# Side-chain swaps in a nanobody against a CorA family transporter

The target is a CorA family divalent cation transporter from Hyphomicrobiales.

Target sequence: MNDASHLTLLAADDQHHAPGLVRAYHAAPGKAPEPLAPRDIEAALALPDGWVWLHVDLVDRRAHSWVSHACALPASAHAILEGHEDSLVLAHENGVVHGISADLHGEIAHQSTTIGRLHFAVSERLLVTGRRHPLAAVEEVHTALAAGLRPATAFELFETLVRLFARPPACGSPRQRSGWMQSRIIS

Starting nanobody, numbered sequentially along the chain: QVQLQESGGGLVQAGGSLRLSCAASGTTSPPYLMGWYRQAPGKERELVASILKSGAIIYADSVKGRFTISRDNAKNTVYLQMNSLKPEDTAVYYCAVALTFNPYTRNIFDYWGQGTQVTVSS

Predicted complex (target, then binder):
């Protein structure tokens, strides 16, 4: 037995809305991450080990509230997901590291000068990320998971995202490097 | 301080049934998560079943269809109905409780019972 097939998740027979959910994964230790259906999220968060990644679209105004409630996020992490901060933020509360990270590669769908922004809350077993526009680095991580990347923890998964956000743009495009210099440290 | 009291273990023949109960005292609100682990001699402790306050459930595949977990939030009590018992179900069964979800640690459960022996003879 070497995957989640040894555990069965049974959703409560209740309303199972996941407003704004873009993608969800869970992984047992050392195993390939598997997509997670909205109805199974609550039970997956109670698995005895491994990790869960929930990625939401914050344009859906319900997303920050449901994901913060579903994950029991501390109030400061919920505020990060709700807010519209322009600067990099990094803080922690009750063992949950959270903030806003800038993506130097920008948004997937736009050729604008706007720096992409990822709102996050992360712990050993849980990564919650939110964005208002699709981000290239997030899609690269999704692709990497499908191609065999096996992060052992939600922190390792988050480290992969941060490295991709900080990666220089392709040669000859200097405009993508300025976002990281606007950071603000909280705590 | 939360205290857990298991009951219902014992000796039963293969194919028989037992019902385990575990009452959590020392809390005024229903725990976020209640569950049962088991440990056979020489083996690691493993999850058998757990149930969230909402009613969502996790089962080990080895017990699915044979065991049913339930909880009574008014009494802060979790139950494990074990049917069609097999000798490989022999183990010490432990009740475990998490009062709240703590996403930062690997140990979800905050409190553990002392365990109750279940022995299934062939």
């Amino acid at each position: 037995m070497n995957d989640a097939s040894h555990l069965t998740l049974l959703a409560a027979d209740d309303q199972h809305h996941a407003p704004g959910l873009v993608r969800a994964y869970h992984a047992a230790p050392g195993k390939a991450p598997e997509p997670l259906a909205p109805r199974d999220i609550e039970a997956a968060l109670a698995l005895p080990d491994g990790w869960v990644w929930l990625h939401v679209d914050l344009v859906d105004r319900r997303a920050h509230s449901w994901v913060s409630h579903a994950c029991a996020l501390p109030a400061s992490a919920h505020a990060i997901l709700e807010g519209h901060e322009d600067s990099l933020v990094l803080a922690h509360e009750n063992g949950v590291v959270h903030g806003i990270s800038a993506d130097l590669h920008g948004e997937i769908a736009h050729q604008s000068t706007t720096i992409g922004r990822l709102h996050f809350a992360v712990s050993e077993r849980l990564l919650v990320t939110g964005r208002r526009h699709p981000l290239a680095a997030v899609e690269e991580v999704h692709t990497a998971l499908a191609a065999g990347l096996r992060p052992a923890t939600a922190f390792e998964l988050f480290e992969t995202l941060v490295r991709l956000f900080a990666r220089p743009p392709a040669c000859g495009s200097p405009r993508q490097r300025s976002g990281w210099m606007q950071s603000r440290i909280i705590s | 301080q939360v205290q857990l009291q298991e009951s219902g273990g014992g000796l039963v023949q293969a194919g028989g049934s037992l019902r385990l109960s575990c009452a959590a005292s020392g809390t005024t609100s229903p725990p976020y998560l209640m569950g049962w682990y088991r440990q056979a001699p020489g083996k690691e402790r493993e999850l058998v079943a757990s149930i969230l306050k909402s009613g969502a459930i996790i089962y080990a595949d080895s017990v699915k269809g044979r065991f049913t977990i339930s909880r009574d939030n008014a009494k802060n009590t979790v139950y494990l109905q074990m049917n069609s018992l097999k000798p490989e179900d022999t183990a010490v069964y432990y009740c475990a409780v998490a009062l709240t979800f703590n996403p930062y640690t690997r140990n979800i459960f905050d409190y553990w019972g002392q365990g109750t022996q279940v022995t299934v003879s062939s």

Every structure and binding effect described here is computationally predicted, not measured.

## p.Tyr104Met

Introduced into this binder, p.Tyr104Met in CDR3 is a predicted improvement for binding. The tyrosine packs against the target's Val96 and Ser123. Methionine keeps both and also reaches Leu73 and Leu126, suggesting that a flexible, nonpolar chain fits among these leucines better than a rigid ring. This mutant becomes the parent sequence.

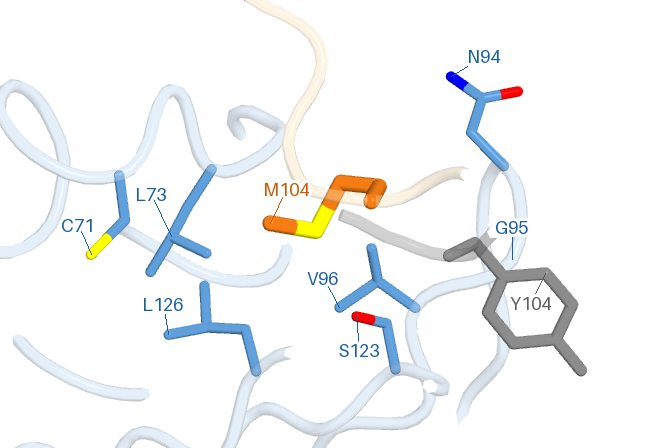
p.Tyr104Met, with the old side chain in gray, the new one in orange and target residues, including Leu73, Val96, Ser123 and Leu126, in blue. Each close-up shows one of several predicted models, with close polar atoms joined by dashes; a bond that most other predictions lack is treated as absent in the text.

## p.Ile58Glu

The p.Ile58Glu variant, changed in CDR2, is predicted to bind far less strongly than the parent sequence. Isoleucine sits in a hydrophobic patch formed by the target's Leu7, Leu9, Ala43, Ala46 and Leu47. With glutamate, no reliable binding pose emerges, plausibly because burying a charge among these side chains is costly. Ile58 stays.

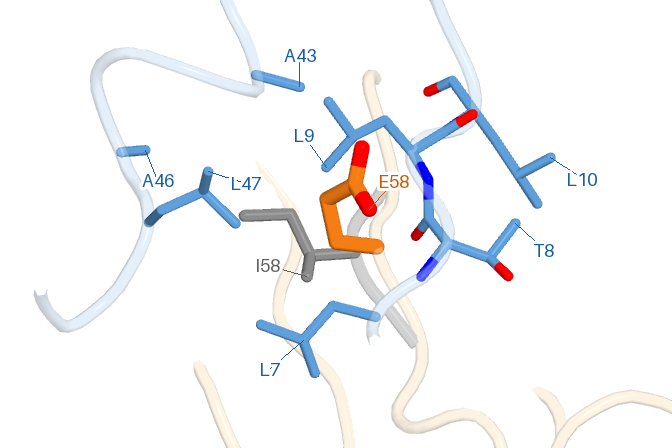
p.Ile58Glu laid onto the parent's pose, with target Leu7, Leu9, Ala43, Ala46 and Leu47.

## p.Ile58Val

At the same position, p.Ile58Val is likely a setback for predicted binding. Valine still meets the target's Leu7, Leu9 and Leu47, but loses Ala43 and Ala46. It has isoleucine's branching with one carbon fewer, and that carbon seems necessary to reach the helix carrying the alanines. The parent sequence is unchanged.

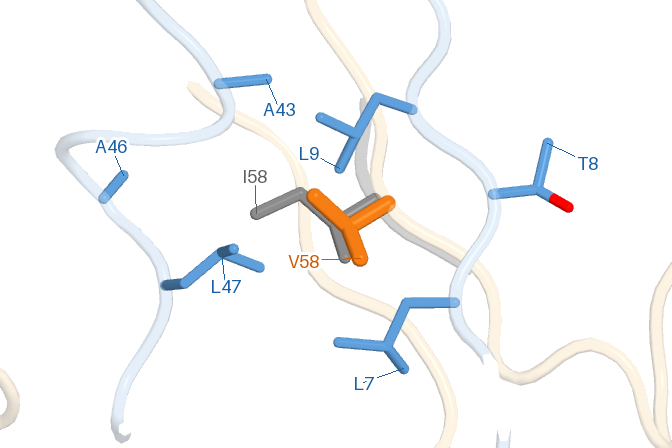
p.Ile58Val with target Leu7, Leu9, Ala43, Ala46 and Leu47.

## p.Leu52Met

In CDR2, p.Leu52Met is a large predicted setback for binding. Leucine rests against Glu42 and Ala46 on a target helix, whereas the methionine mutant cannot be placed on the target with confidence. Both residues are hydrophobic, so leucine's compact, branched shape may matter, though there are no trustworthy new contacts to confirm this. Leu52 is kept.

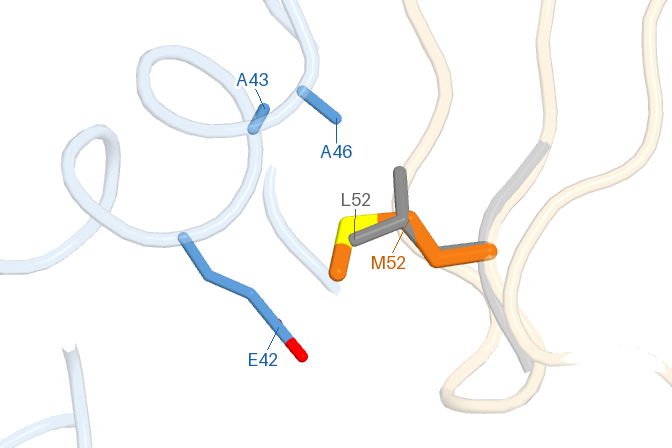
p.Leu52Met laid onto the parent's pose, with target Glu42, Ala43 and Ala46.

## p.Phe101Lys

The p.Phe101Lys variant, changed in CDR3, probably binds much more strongly, according to the prediction. Phenylalanine packs against the target's Leu45, Cys71 and Ala72. Lysine keeps only Ala72 but adds a hydrogen bond to the backbone of Ala70. That residue lies near the end of a helix, where exposed carbonyl oxygens often welcome a positive charge.

The rest of the loop adjusts too. The binder's Pro103 now touches target Val96 and hydrogen-bonds through its backbone to Ser123, while binder Met104 trades its packing on Leu73, Val96 and Ser123 for Leu45. The gain may reflect both the new bond and this rearrangement. The parent sequence now carries Lys101 and Met104.

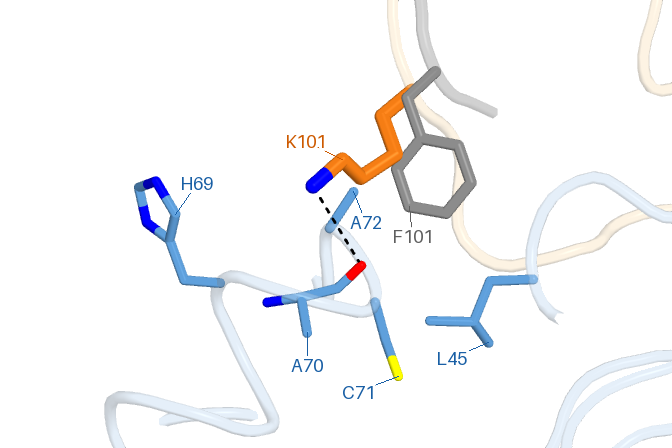
p.Phe101Lys with target Leu45, Ala70, Cys71 and Ala72.

## p.Gly55Ser

p.Gly55Ser, in CDR2, is likely a wash for predicted binding. Glycine only grazes the target's Ala12, and serine does the same. The added hydroxyl apparently finds neither a partner nor an obstacle at this edge of the interface. The parent sequence keeps glycine.

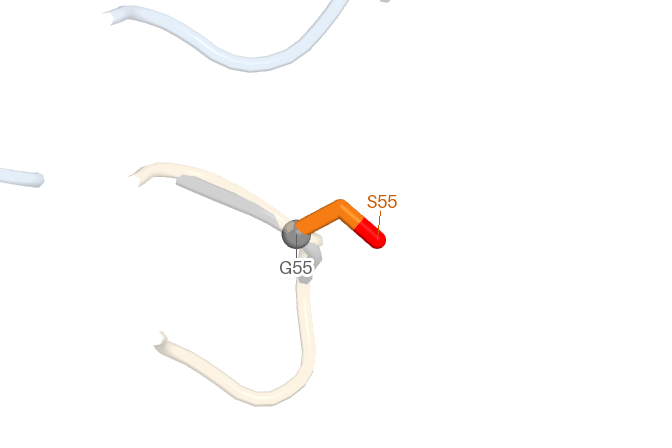
p.Gly55Ser, with no target residue close enough to be drawn.

## p.Ile57His

Introduced into CDR2, p.Ile57His is expected to be a major setback for binding. Isoleucine packs against the target's Leu10, and their backbones share a hydrogen bond, as neighboring strands do in a sheet. The histidine mutant yields no dependable pose. A flat, polar ring may be a poor partner for that leucine, so Ile57 remains.

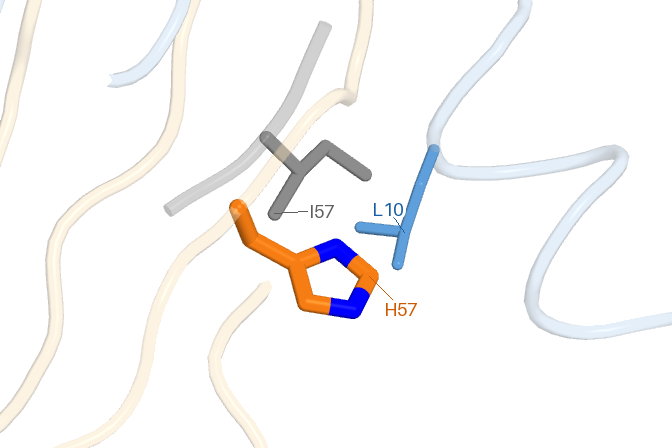
p.Ile57His with target Leu10.

## p.Tyr32Asp

The p.Tyr32Asp variant, changed in CDR1, is modelled as binding far less strongly. Tyrosine only brushes the target's Glu42, Leu45 and Ala46, and aspartate makes no lasting contact.

Other positions shift. Binder Asp61 loses its hydrogen bond to the backbone of target Thr8, Lys101 leaves target Ala72, and Pro103 moves from target Val96 to Leu45 and Cys71. The tyrosine ring may help support the binding loops, since its own light contacts hardly explain such a loss. The swap is dropped.

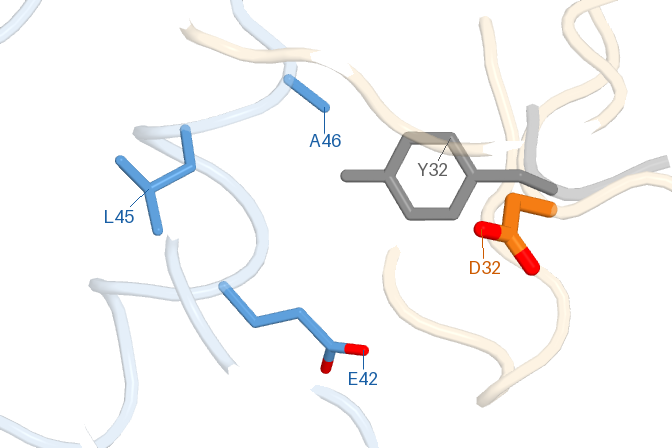
p.Tyr32Asp with target Glu42, Leu45 and Ala46.

## p.Lys101Ile

Back in CDR3, p.Lys101Ile is likely a severe setback for predicted binding. Isoleucine cannot reproduce lysine's hydrogen bond to the target's Ala70 backbone, and it only skims Leu45 and Ala72. Binder Pro103 also loses target Val96, and Met104 loses target Leu45 and Val52.

With both phenylalanine and isoleucine faring worse than lysine, the position seems to reward a long chain with a hydrogen-bonding tip over hydrophobic bulk. Lys101 stays.

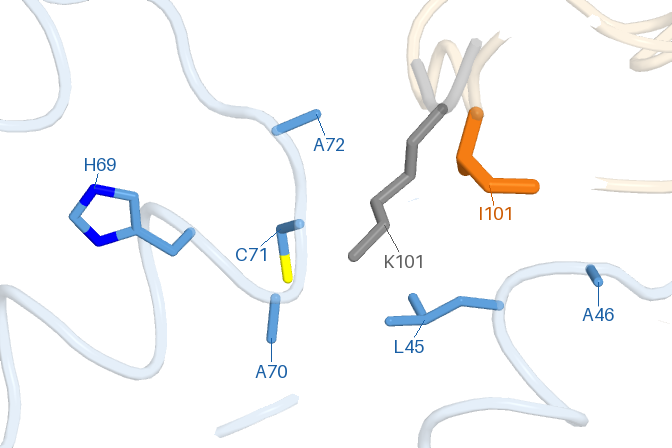
p.Lys101Ile with target Leu45, Ala70, Cys71 and Ala72.

## p.Ile57Leu

Introduced into this binder, p.Ile57Leu is predicted to be neutral for binding. Leucine preserves both the backbone hydrogen bond and the packing with the target's Leu10. This CDR2 position appears to accept either branching pattern in an aliphatic side chain of this size. With nothing gained, the parent sequence retains isoleucine.

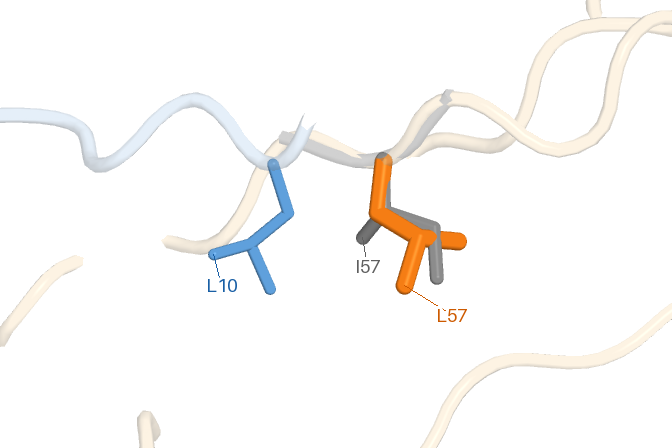
p.Ile57Leu with target Leu10.

## p.Ile57Phe

The p.Ile57Phe variant is expected to bind much less strongly. Phenylalanine keeps the backbone bond and packing with target Leu10, but nearby the binder's Tyr59 loses Leu10 and Asp61 loses its bond to the target's Thr8 backbone. A new contact between binder Ile108 and target Ala46 does not compensate.

Histidine also did badly here while leucine was tolerated, which suggests that a ring, polar or not, disturbs the paired strands. The mutant is set aside.

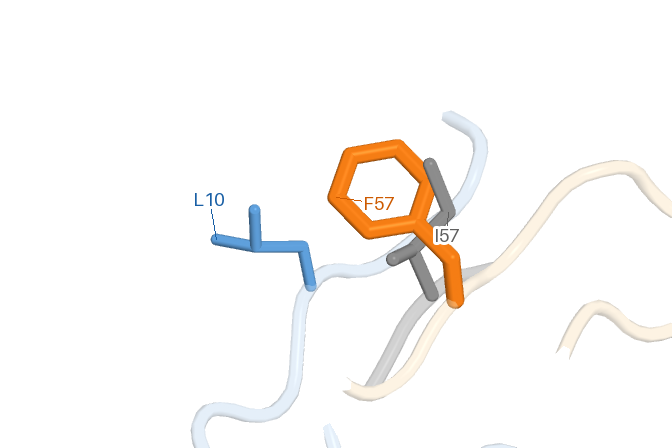
p.Ile57Phe with target Leu10.

## p.Tyr32Leu

p.Tyr32Leu, in CDR1, is likely a large setback for predicted binding. The parent's tyrosine lies lightly against the target's Glu42, Leu45 and Ala46, while the leucine mutant has no convincing pose. Since an uncharged replacement also does badly, aspartate's charge is unlikely to be the whole story at this position. Losing the ring may be the shared problem, and Tyr32 is retained.

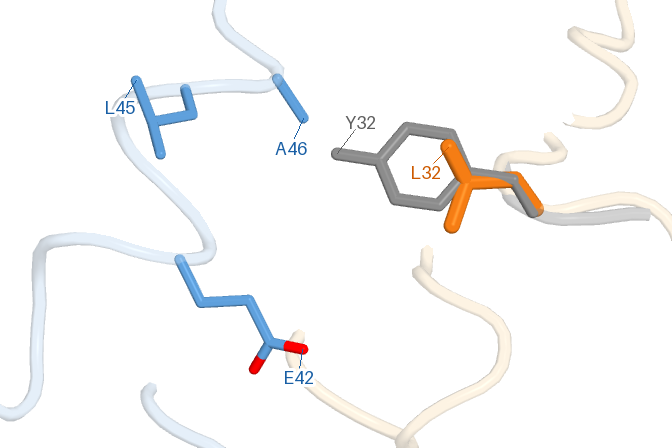
p.Tyr32Leu laid onto the parent's pose, with target Glu42, Leu45 and Ala46.

## p.Tyr32His

At the same position, p.Tyr32His is a neutral change for computed binding. Histidine gives up tyrosine's faint contacts and forms no consistent ones of its own, while binder Lys101 gains a hydrogen bond to the backbone of target His69.

Neither histidine nor aspartate holds on to the target, yet only histidine is tolerated. That points to a role for a flat aromatic ring within the nanobody, perhaps in supporting its loops. The parent sequence is unchanged.

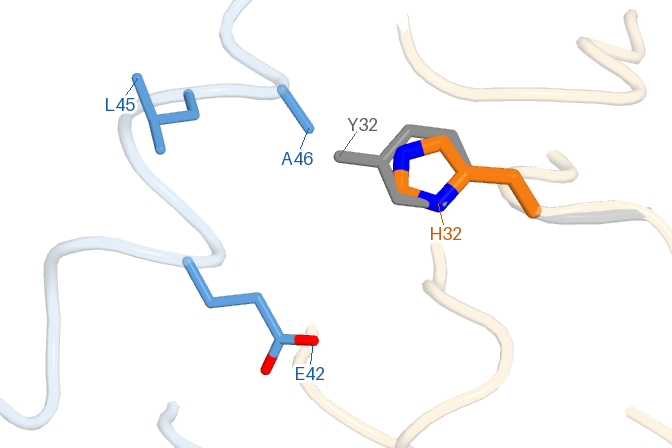
p.Tyr32His with target Glu42, Leu45 and Ala46.

## p.Ile58Leu

The p.Ile58Leu variant, changed in CDR2, is predicted to bind far less strongly. Leucine keeps the target's Leu7, Leu9 and Leu47 and picks up Thr8, but loses Ala43 and Ala46. Binder Asp61 also loses its bond to the Thr8 backbone, although Ile108 gains target Ala46.

The exchange that was harmless at position 57 is costly here. Leucine is the same size as isoleucine but branches farther from the backbone, so this patch appears to select for shape. Ile58 remains.

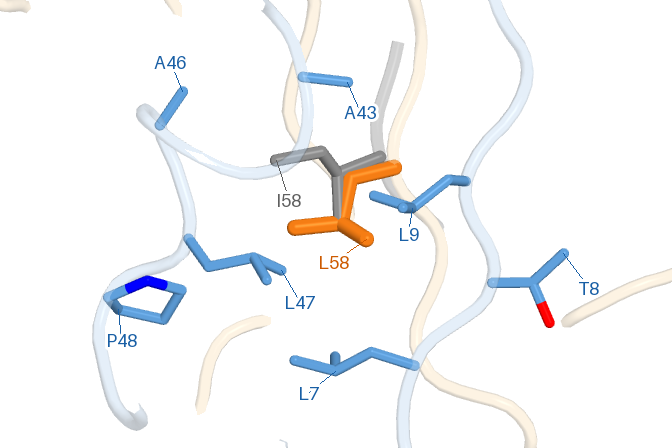
p.Ile58Leu with target Leu7, Thr8, Leu9, Ala43, Ala46 and Leu47.

## p.Pro103Phe

p.Pro103Phe, in CDR3, is likely a setback for predicted binding. Proline packs against the target's Ala72 and Val96. Phenylalanine lies against Leu45 and Cys71 instead, keeping the backbone hydrogen bond to Ser123.

Binder Lys101 gains a bond to the target's His69 backbone, but Met104 loses target Leu45, Val52 and its own backbone bond to Ser123. The larger ring may crowd the methionine, or the loop may miss proline's rigidity. Pro103 is kept.

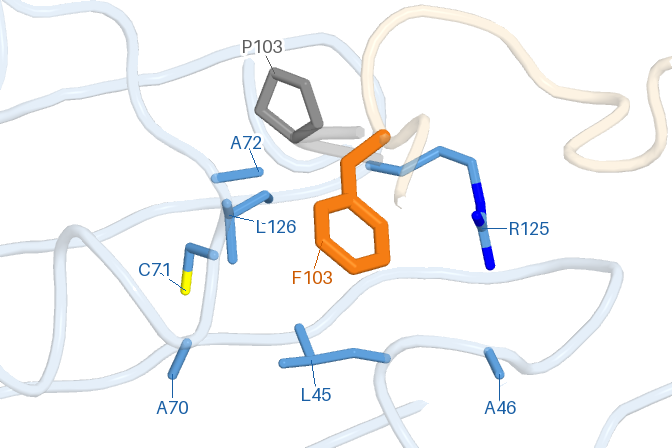
p.Pro103Phe with target Leu45, Cys71 and Ala72.

## p.Ile58Phe

Introduced into CDR2, p.Ile58Phe is a large predicted setback for binding. Of isoleucine's partners on the target, phenylalanine keeps only Leu47, and the nanobody shifts position. The binder's own Leu47 leaves target Leu7, Ala56 leaves target Ala11, and Ile57 loses its backbone bond with target Leu10.

The shifted pose brings new contacts, including a salt bridge from binder Asp61 to target Lys31, but these do not make up the loss. The ring appears too bulky for the patch, and the swap is dropped.

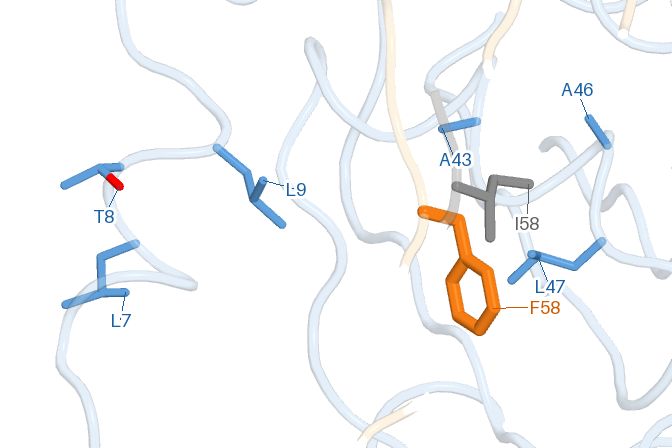
p.Ile58Phe with target Leu7, Leu9, Ala43, Ala46 and Leu47.

## p.Ile108Tyr

The p.Ile108Tyr variant, changed in CDR3, probably binds less strongly, by the prediction. Isoleucine makes only glancing contact with the target's Leu45, Ala46, Leu47 and Arg125. Tyrosine packs against Ala46, Leu47 and Arg125, and hydrogen-bonds to Arg125 and the Leu45 backbone.

Meanwhile, binder Pro103 trades target Val96 and its Ser123 bond for Leu45 and Cys71, and Met104 moves from target Leu45 to Leu73. The local gains seem to be outweighed by unsettling the rest of the loop. Ile108 stays.

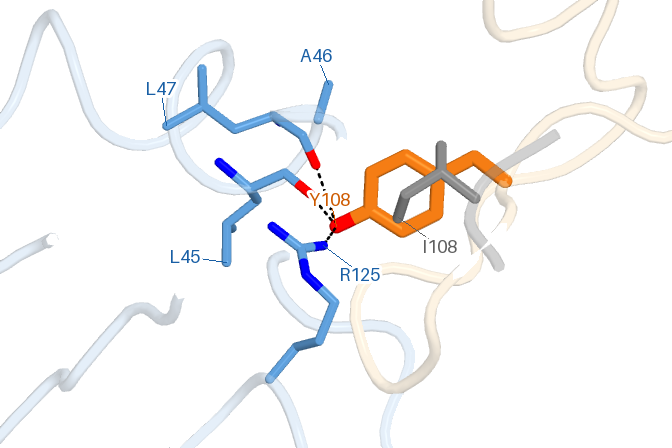
p.Ile108Tyr with target Leu45, Ala46, Leu47 and Arg125.

## The resulting design

The best design overall carries p.Phe101Lys and p.Tyr104Met. It is predicted to bind much more strongly than the starting nanobody, and its interface is modelled with confidence.

Final sequence: QVQLQESGGGLVQAGGSLRLSCAASGTTSPPYLMGWYRQAPGKERELVASILKSGAIIYADSVKGRFTISRDNAKNTVYLQMNSLKPEDTAVYYCAVALTKNPMTRNIFDYWGQGTQVTVSS

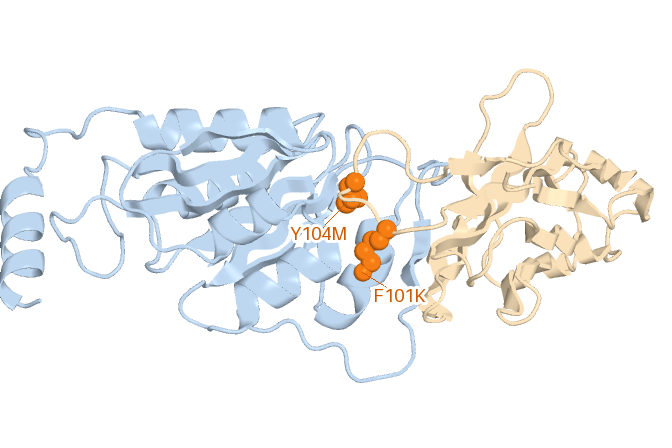
The final complex, with the target in pale blue, the binder in pale orange and the side chains that differ from the start as orange spheres.

## What this target wants from a binder

The predictions favor a binder that pairs its backbone with the target's N-terminal strand. Binder Ile57, Tyr59 and Asp61 do this with target Leu10, Thr8 and His6, respectively. Position 57 suits isoleucine or leucine, but neither ring tried. Position 58 is stricter, with isoleucine fitting the target's leucine and alanine patch better than the smaller, larger, charged or differently branched alternatives. Against the target helix, binder Leu52 is preferred to methionine, and Ser54 supplies a hydrogen bond to target Glu42.

In CDR3, the models favor lysine at 101 to reach the target's Ala70 backbone, proline at 103 against Ala72 and Val96, and a flexible, nonpolar methionine at 104 among Leu45, Val52 and Leu126. At the margins, binder position 32 appears to need an aromatic ring such as tyrosine or histidine, while 55 accepts glycine or serine.

The predictions argue against hydrophobic replacements for Lys101 and against bulky rings at 103 or 108, where new contacts come at the expense of those the loop already makes.